Q: A tryptophan sits beside a tyrosine on one helix of this target, a winged helix-turn-helix domain-containing protein. The target sequence is: MAGNIDPAPLPRNDVRRIYDLIAHSPTPLTLEQVTAQCPQYAPGQVYWACGTMVRQAIIRPQPAARSDRANPDPGFDVLLPFEENYIGWEDAK

The binder is a nanobody, which starts as: QVQLVESGGGLVQPGRSLRLSCAASGYSIRYFHLAWYRQAPGKQRELVASITTDGSTNYADSVKGRFTISRDNGKNTVYLQMNSLKPEDTAVYYCNVEEFDYWGQGTQVTVSS

Backbone model:
């Protein structure tokens, strides 16, 4: 099955801008809110950046409330500083 | 709006097979680790199978050799092939995007003689 062609992953500096948006927000931003605030990037690029930072434990989705039904769109918590922890695709070569 | 919709559940006899699908909308699954969980009445939700962005898979011991997780990024869909079904497999099955903790509403699988 042929897949869709997705945009290239963002360079480190663009991922940092997304991290800074999340980290400096007074309230936790959801993935949809982050995407909406980054119209300069394709949505798939924002998804990749946020997913990569989650996999590297730099940010995490907020845990669901104890008694709730599913929280399908949690905001992000920041766990670690970007500069010391982020490994981009460029760095992995 | 992000949505995950499971389908393919039903009532089947032991030894039969079912194929579950989870269709995602609102974002591409290509970039995310995906999983199937299940929850039987009175029990905690448990991991059944997971698949990474590059296709590596992991299975609970209770389903290994009988269930196969797969993904089709072009159709934005993740699958669970369930062979040799047992009554112990009776549960609501949920698909999950691990990085964002997104869940579907679930599909019921009932294995009964």
């Amino acid at each position: 099955m042929a897949g869709n062609i997705d945009p290239a992953p963002l360079p480190r500096n663009d991922v940092r801008r997304i991290y800074d948006l999340i980290a400096h927000s007074p309230t936790p931003l959801t993935l949809e809110q982050v995407t909406a605030q980054c119209p300069q990037y394709a949505p798939g690029q924002v998804y990749w950046a946020c997913g990569t930072m989650v996999r590297q434990a730099i940010i995490r989705p907020q845990p669901a409330a104890r008694s709730d039904r599913a929280n399908p769109d949690p905001g992000f918590d920041v766990l670690l500083p970007f500069e010391e922890n982020y490994i981009g695709w460029e760095d992995a070569k | 709006q992000v949505q995950l919709v499971e389908s393919g559940g039903g009532l089947v006899q032991p030894g039969r097979s079912l194929r579950l699908s989870c269709a995602a909308s609102g974002y591409s699954i290509r970039y995310f680790h995906l999983a199937w969980y299940r929850q039987a009445p009175g029990k905690q939700r448990e991991l059944v199978a997971s698949i990474t962005t590059d296709g590596s898979t992991n299975y609970a011991d209770s389903v290994k050799g009988r269930f196969t997780i797969s993904r089709d990024n072009g159709k934005n869909t993740v699958y669970l092939q369930m062979n040799s079904l047992k009554p112990e497999d009776t549960a609501v099955y949920y698909c999950n995007v691990e990085e964002f903790d997104y869940w579907g509403q679930g599909t019921q699988v009932t294995v009964s003689s």

How do they fit together?

A: The starting design has no reliable placement on the target. All structures and binding effects here are computed rather than measured. Numbering runs sequentially along each chain, not by an antibody scheme.

Q: The first design changes the binder's Gly26 to Ala and Tyr31 to Thr in CDR1, and Glu99 to Gln in CDR3. What happens?

A: Predicted binding is weaker. Neither version docks convincingly, so contacts cannot explain why.

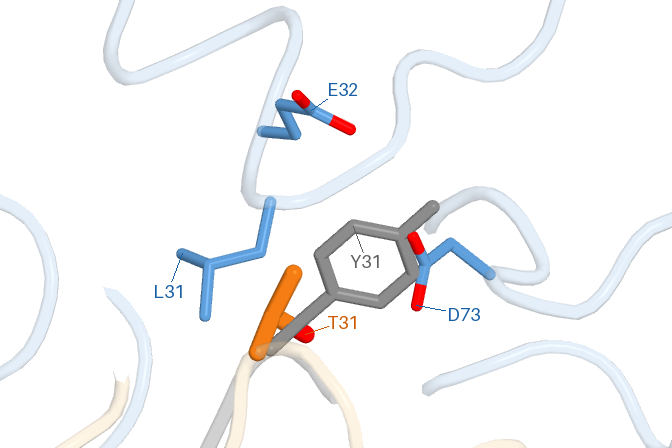
Tyr31 to Thr near target Leu31, Glu32 and Asp73, with the old binder overlaid on the new pose, the old side chain gray, the new orange and target residues blue. In every panel, a dashed line is a polar contact in that particular model; the text goes by what most predictions agree on, which may be fewer bonds.

Q: What about Ser28 to Arg, in CDR1?

A: This also weakens predicted binding, and the placement remains uncertain.

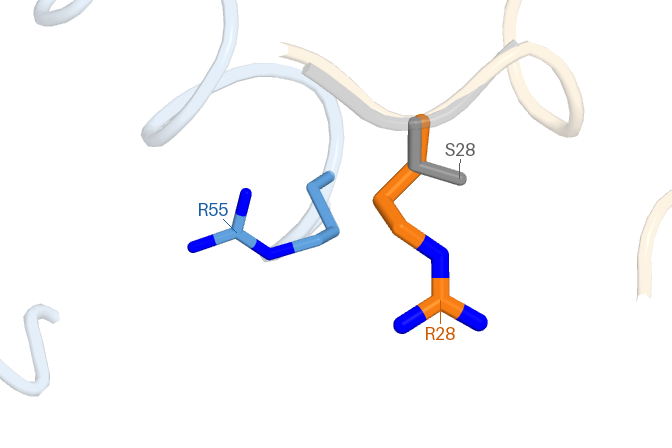
Ser28 to Arg near target Arg55, with the old binder overlaid on the new pose.

Q: And His33 to Pro in CDR1, with Glu99 to Leu?

A: The pair is predicted to bind more weakly, again with no dependable interface to interpret.

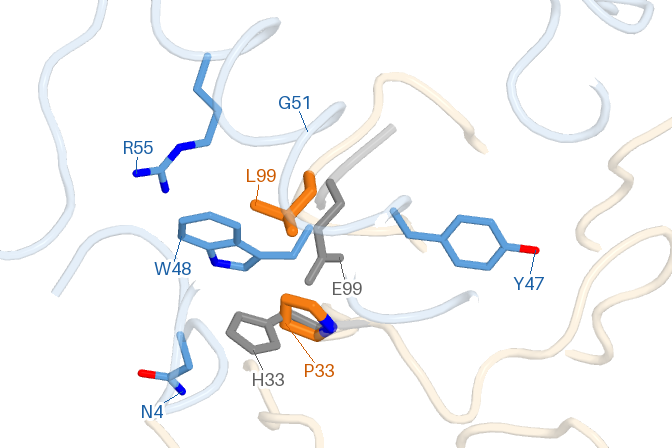
His33 to Pro and Glu99 to Leu near target Tyr47, Trp48 and Arg55, with the old binder overlaid on the new pose.

Q: Tyr31 to Phe removes just a hydroxyl. Does that matter?

A: Predicted binding is weaker, and the nanobody still finds no clear position.

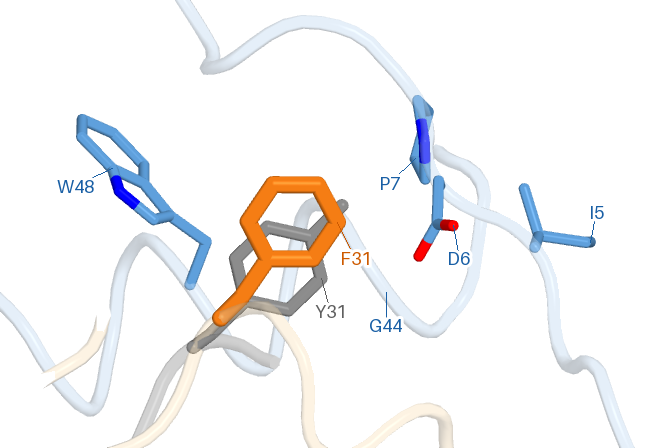
Tyr31 to Phe near target Asp6, Pro7 and Trp48.

Q: Suppose two neighboring CDR1 rings go, with Tyr31 to Ala and Phe32 to Ile?

A: The prediction is weaker binding, with the pose unresolved. The starting sequence remains the working design.

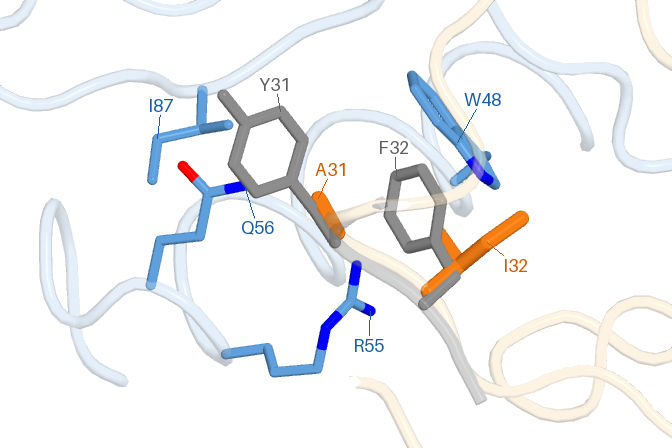
Tyr31 to Ala and Phe32 to Ile near target Trp48 and Arg55, with the old binder overlaid on the new pose.

Q: How about Tyr27 to Ile and Tyr31 to Phe in CDR1, plus Asp101 to Trp in CDR3?

A: Predicted binding is stronger, and this becomes the working design. A credible pose appears, with binder Ile27 against target Tyr47 and binder Trp101 against target Pro61. Binder Phe31 meets the target's Trp48 and makes a backbone hydrogen bond to its Arg55. Added nonpolar contact probably helps, but no single substitution can take the credit, and Phe31 alone was unfavorable.

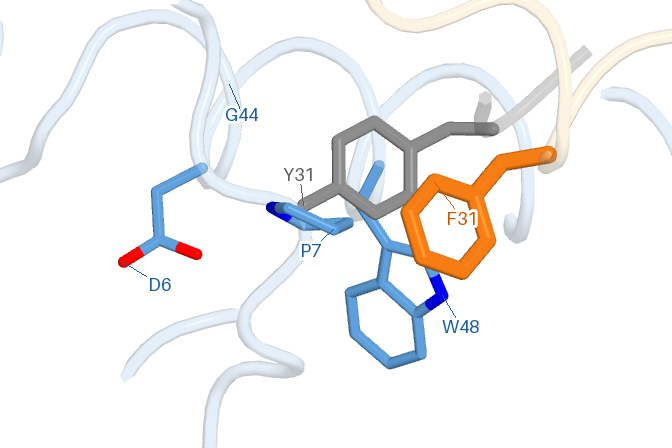
Tyr31 to Phe near target Asp6, Pro7 and Trp48.

Q: Trp101 now rests on target Pro61, in a strand. What does Trp101 to Ile do?

A: It makes predicted binding much weaker, and the pose becomes unreliable. Being hydrophobic is apparently not enough here, and the broad ring may be needed to reach and cover the proline.

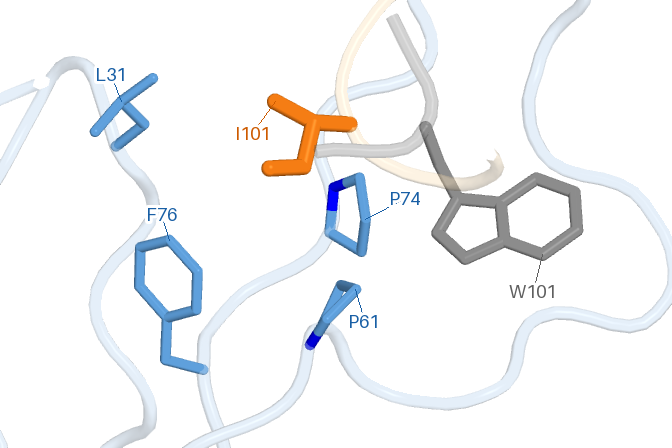
Trp101 to Ile, overlaid on the earlier pose, near target Pro61, Pro74 and Phe76.

Q: Next door in CDR3, Tyr102 lies against target Leu31. What about Tyr102 to Arg?

A: Stronger binding is predicted, so Arg102 joins the working design. The pose shifts, and the arginine forms salt bridges with target Glu32 and Asp73, also lying against the latter. Its positive charge likely suits this acidic patch.

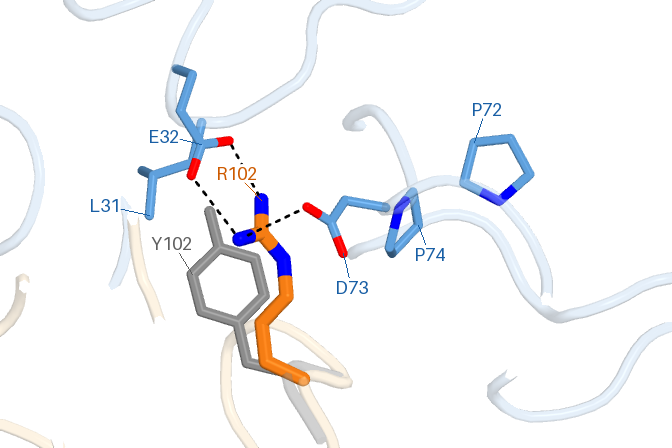
Tyr102 to Arg near target Leu31, Glu32 and Asp73.

Q: Binder Phe31 contacts target Asp6, Trp48 and Arg55, while Trp101 still covers target Pro61. What follows from Phe31 to Tyr with Trp101 to Phe?

A: Predicted binding weakens. Tyr31 keeps the Trp48 and Arg55 contacts and hydrogen bonds to the backbone of target Pro7, but leaves Asp6. Phe101 touches target Pro61 and Pro74, while binder Arg102 loses its packing against target Asp73. The gains may not repay the losses, though the two substitutions cannot be separated.

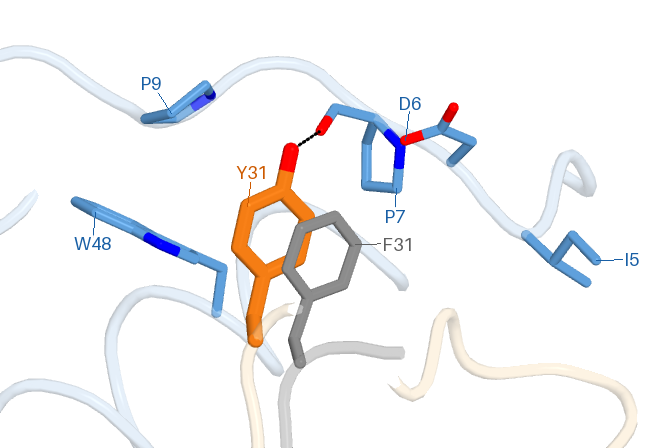
Phe31 to Tyr near target Asp6, Pro7 and Trp48.

Q: Ser28 only grazes target Ile5. How does Ser28 to Arg fare in this working design?

A: Predicted binding is much weaker, even though Arg28 lies against target Asp6 and forms a salt bridge with it. The contacts do not explain this; perhaps a long side chain fits this part of the loop poorly.

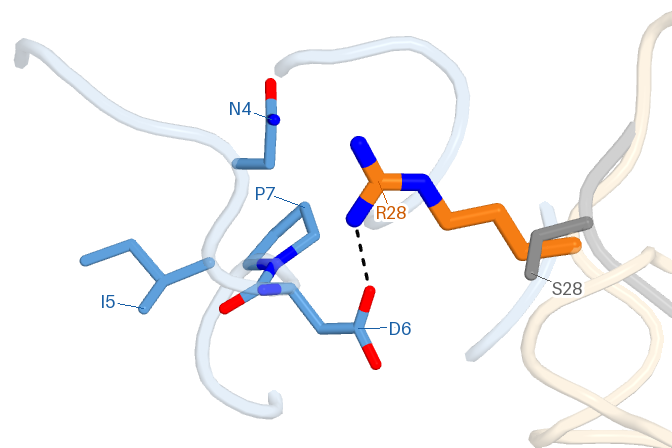
Ser28 to Arg near target Ile5, Asp6 and Pro7.

Q: In CDR1, Arg30 pairs with target Asp6, Phe32 meets target Tyr47 and Gly51, and His33 touches target Arg55. What about Arg30 to Ile, Phe32 to Thr and His33 to Leu?

A: Together they give far weaker predicted binding and no trustworthy pose. Removing a charge pair and ring contacts at once may undermine the loop's hold.

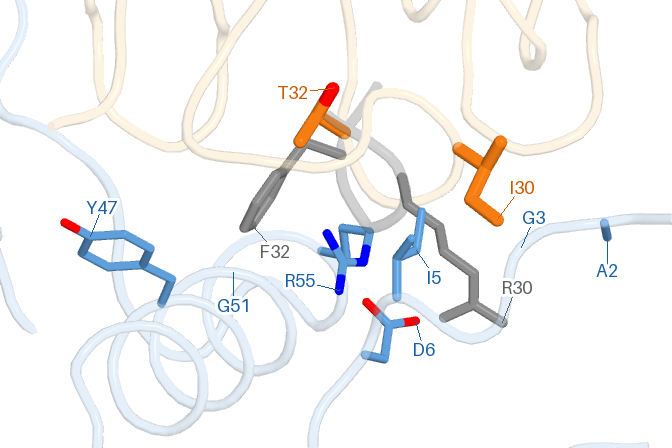
Arg30 to Ile and Phe32 to Thr near target Asp6, Tyr47 and Gly51.

Q: Take Arg30 to Lys and Phe32 to Tyr instead, adding Arg102 to Phe at the residue that bridges target Glu32 and Asp73. What then?

A: Predicted binding is again much weaker, with no clear placement. The CDR1 substitutions are conservative, so the lost charge at 102 is a plausible cause, but it is not isolated.

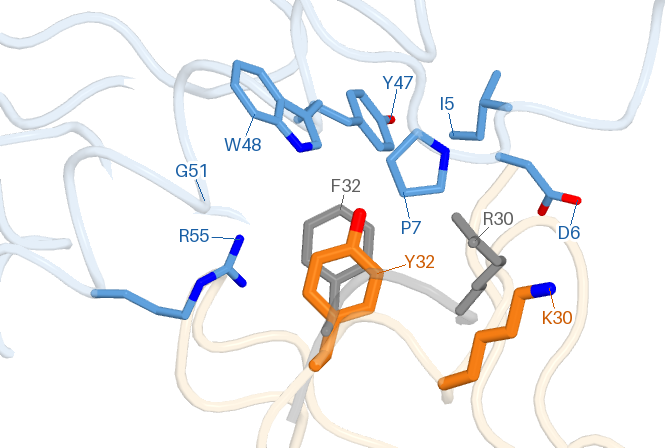
Arg30 to Lys and Phe32 to Tyr near target Asp6, Tyr47 and Trp48.

Q: Consider Gly26 to Thr, Glu99 to Tyr and Phe100 to Lys. What do the old residues touch, and what happens?

A: Gly26 brushes target Tyr47. Glu99 lies along target Gly51, Val54 and Arg55, forming a salt bridge with the arginine. Phe100 nestles among target Leu31, Tyr47, Cys50, Gly51 and Phe76. With the substitutions, predicted binding is far weaker and the pose is uncertain. Putting lysine in a nonpolar pocket while removing a salt bridge is probably costly.

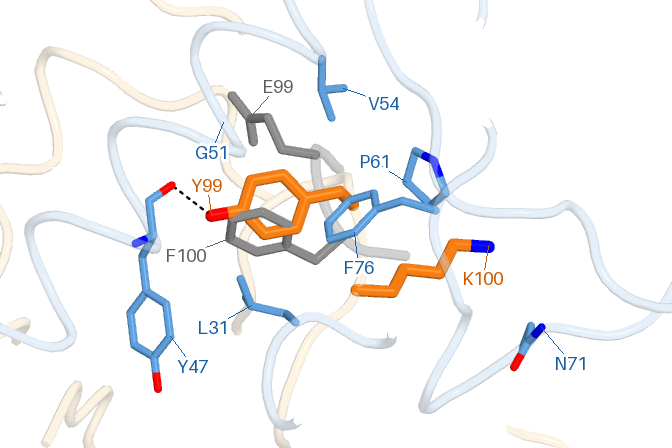
Glu99 to Tyr and Phe100 to Lys near target Leu31, Tyr47, Val54 and Phe76.

Q: What of Ser28 to Phe, beside target Ile5, with Arg102 to Asp, facing target Glu32 and Asp73?

A: Much weaker binding is predicted, without a convincing pose. Asp102 would likely repel the target's acids, and bulk at 28 may add to the problem.

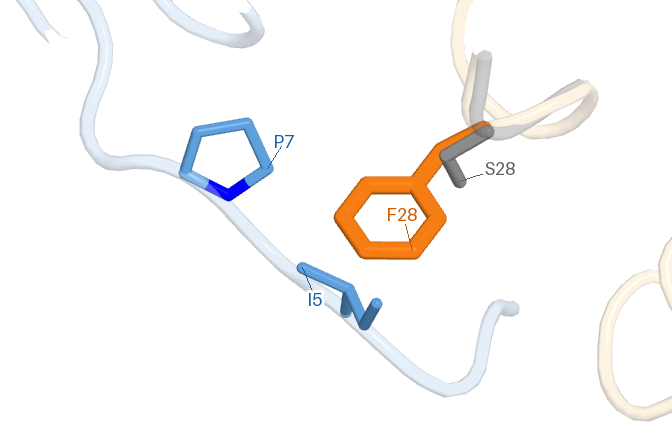
Ser28 to Phe, overlaid on the earlier pose, near target Ile5 and Pro7.

Q: Phe31 to Tyr, Trp101 to Asp and Arg102 to Tyr restore starting residues at the contacts with target Trp48, Pro61 and the acidic pair. How does that compare?

A: Predicted binding is far weaker. Tyr31 keeps the contacts of Phe31, but the pose shifts. Asp101 only skims target Asn71 and Pro72, and Tyr102 meets target Leu31 and Asn71, with the salt bridges gone. Binder Trp103 gains a backbone hydrogen bond to Asn71, while binder Phe100 loses target Tyr47. This suggests the damage lies mainly in CDR3.

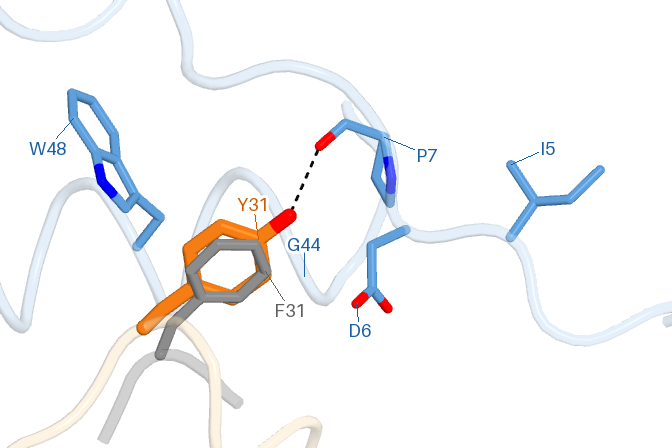
Phe31 to Tyr near target Asp6, Pro7 and Trp48.

Q: Ser28 makes only light contact with target Ile5, as does Thr53, in CDR2, with target Arg55. What about Ser28 to Gly and Thr53 to Ile?

A: Predicted binding is stronger, and both enter the working design. Gly28 forms a backbone-to-backbone hydrogen bond with Ile5, and Ile53 settles against Arg55. Binder Gly26 gains a backbone hydrogen bond to target Tyr47, and binder Phe32 reaches target Pro7. Meanwhile, binder Arg30 loses its salt bridge to target Asp6, and binder His33 leaves Arg55. Glycine may let the loop approach more closely, while isoleucine may cover the arginine's nonpolar stem, but their shares are unknown.

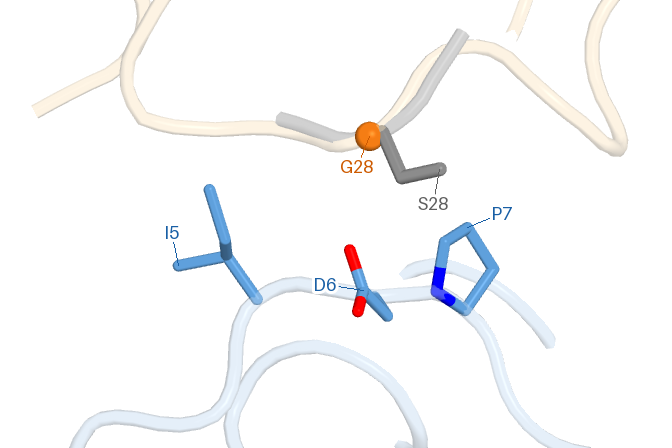
Ser28 to Gly near target Ile5, Asp6 and Pro7.

Q: Which design is best overall?

A: That one, carrying Ile27, Gly28, Phe31, Ile53, Trp101 and Arg102. Its predicted binding is far stronger than the start's, though confidence in the interface is only moderate. Its sequence is: QVQLVESGGGLVQPGRSLRLSCAASGIGIRFFHLAWYRQAPGKQRELVASITIDGSTNYADSVKGRFTISRDNGKNTVYLQMNSLKPEDTAVYYCNVEEFWRWGQGTQVTVSS

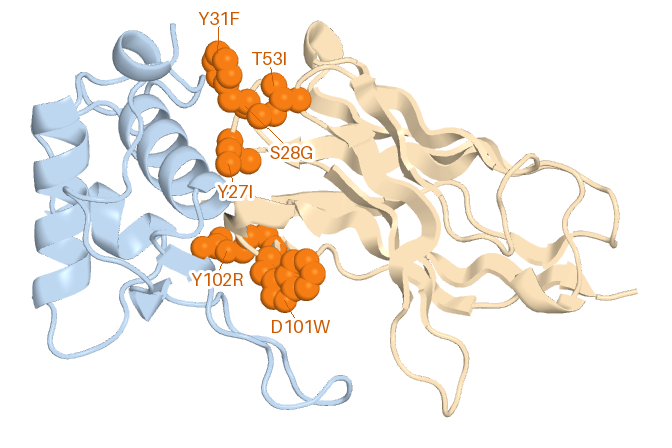
The final complex, with the target pale blue, the binder pale orange and side chains that differ from the start as orange spheres.

Q: So what does this target want from a binder?

A: In CDR3, the predictions favor an acid at 99 for target Arg55, phenylalanine at 100 for the nonpolar pocket, tryptophan at 101 over target Pro61, and arginine at 102 for target Glu32 and Asp73. Single substitutions support the last two most directly.

Elsewhere they favor, in combination, isoleucine at 27 against target Tyr47, glycine at 28 beside target Ile5, phenylalanines at 31 and 32 around target Pro7, Tyr47 and Trp48, and isoleucine at 53 against target Arg55. They argue against bulk at 28, a charge at 100, a smaller side chain at 101, and a neutral or acidic residue at 102.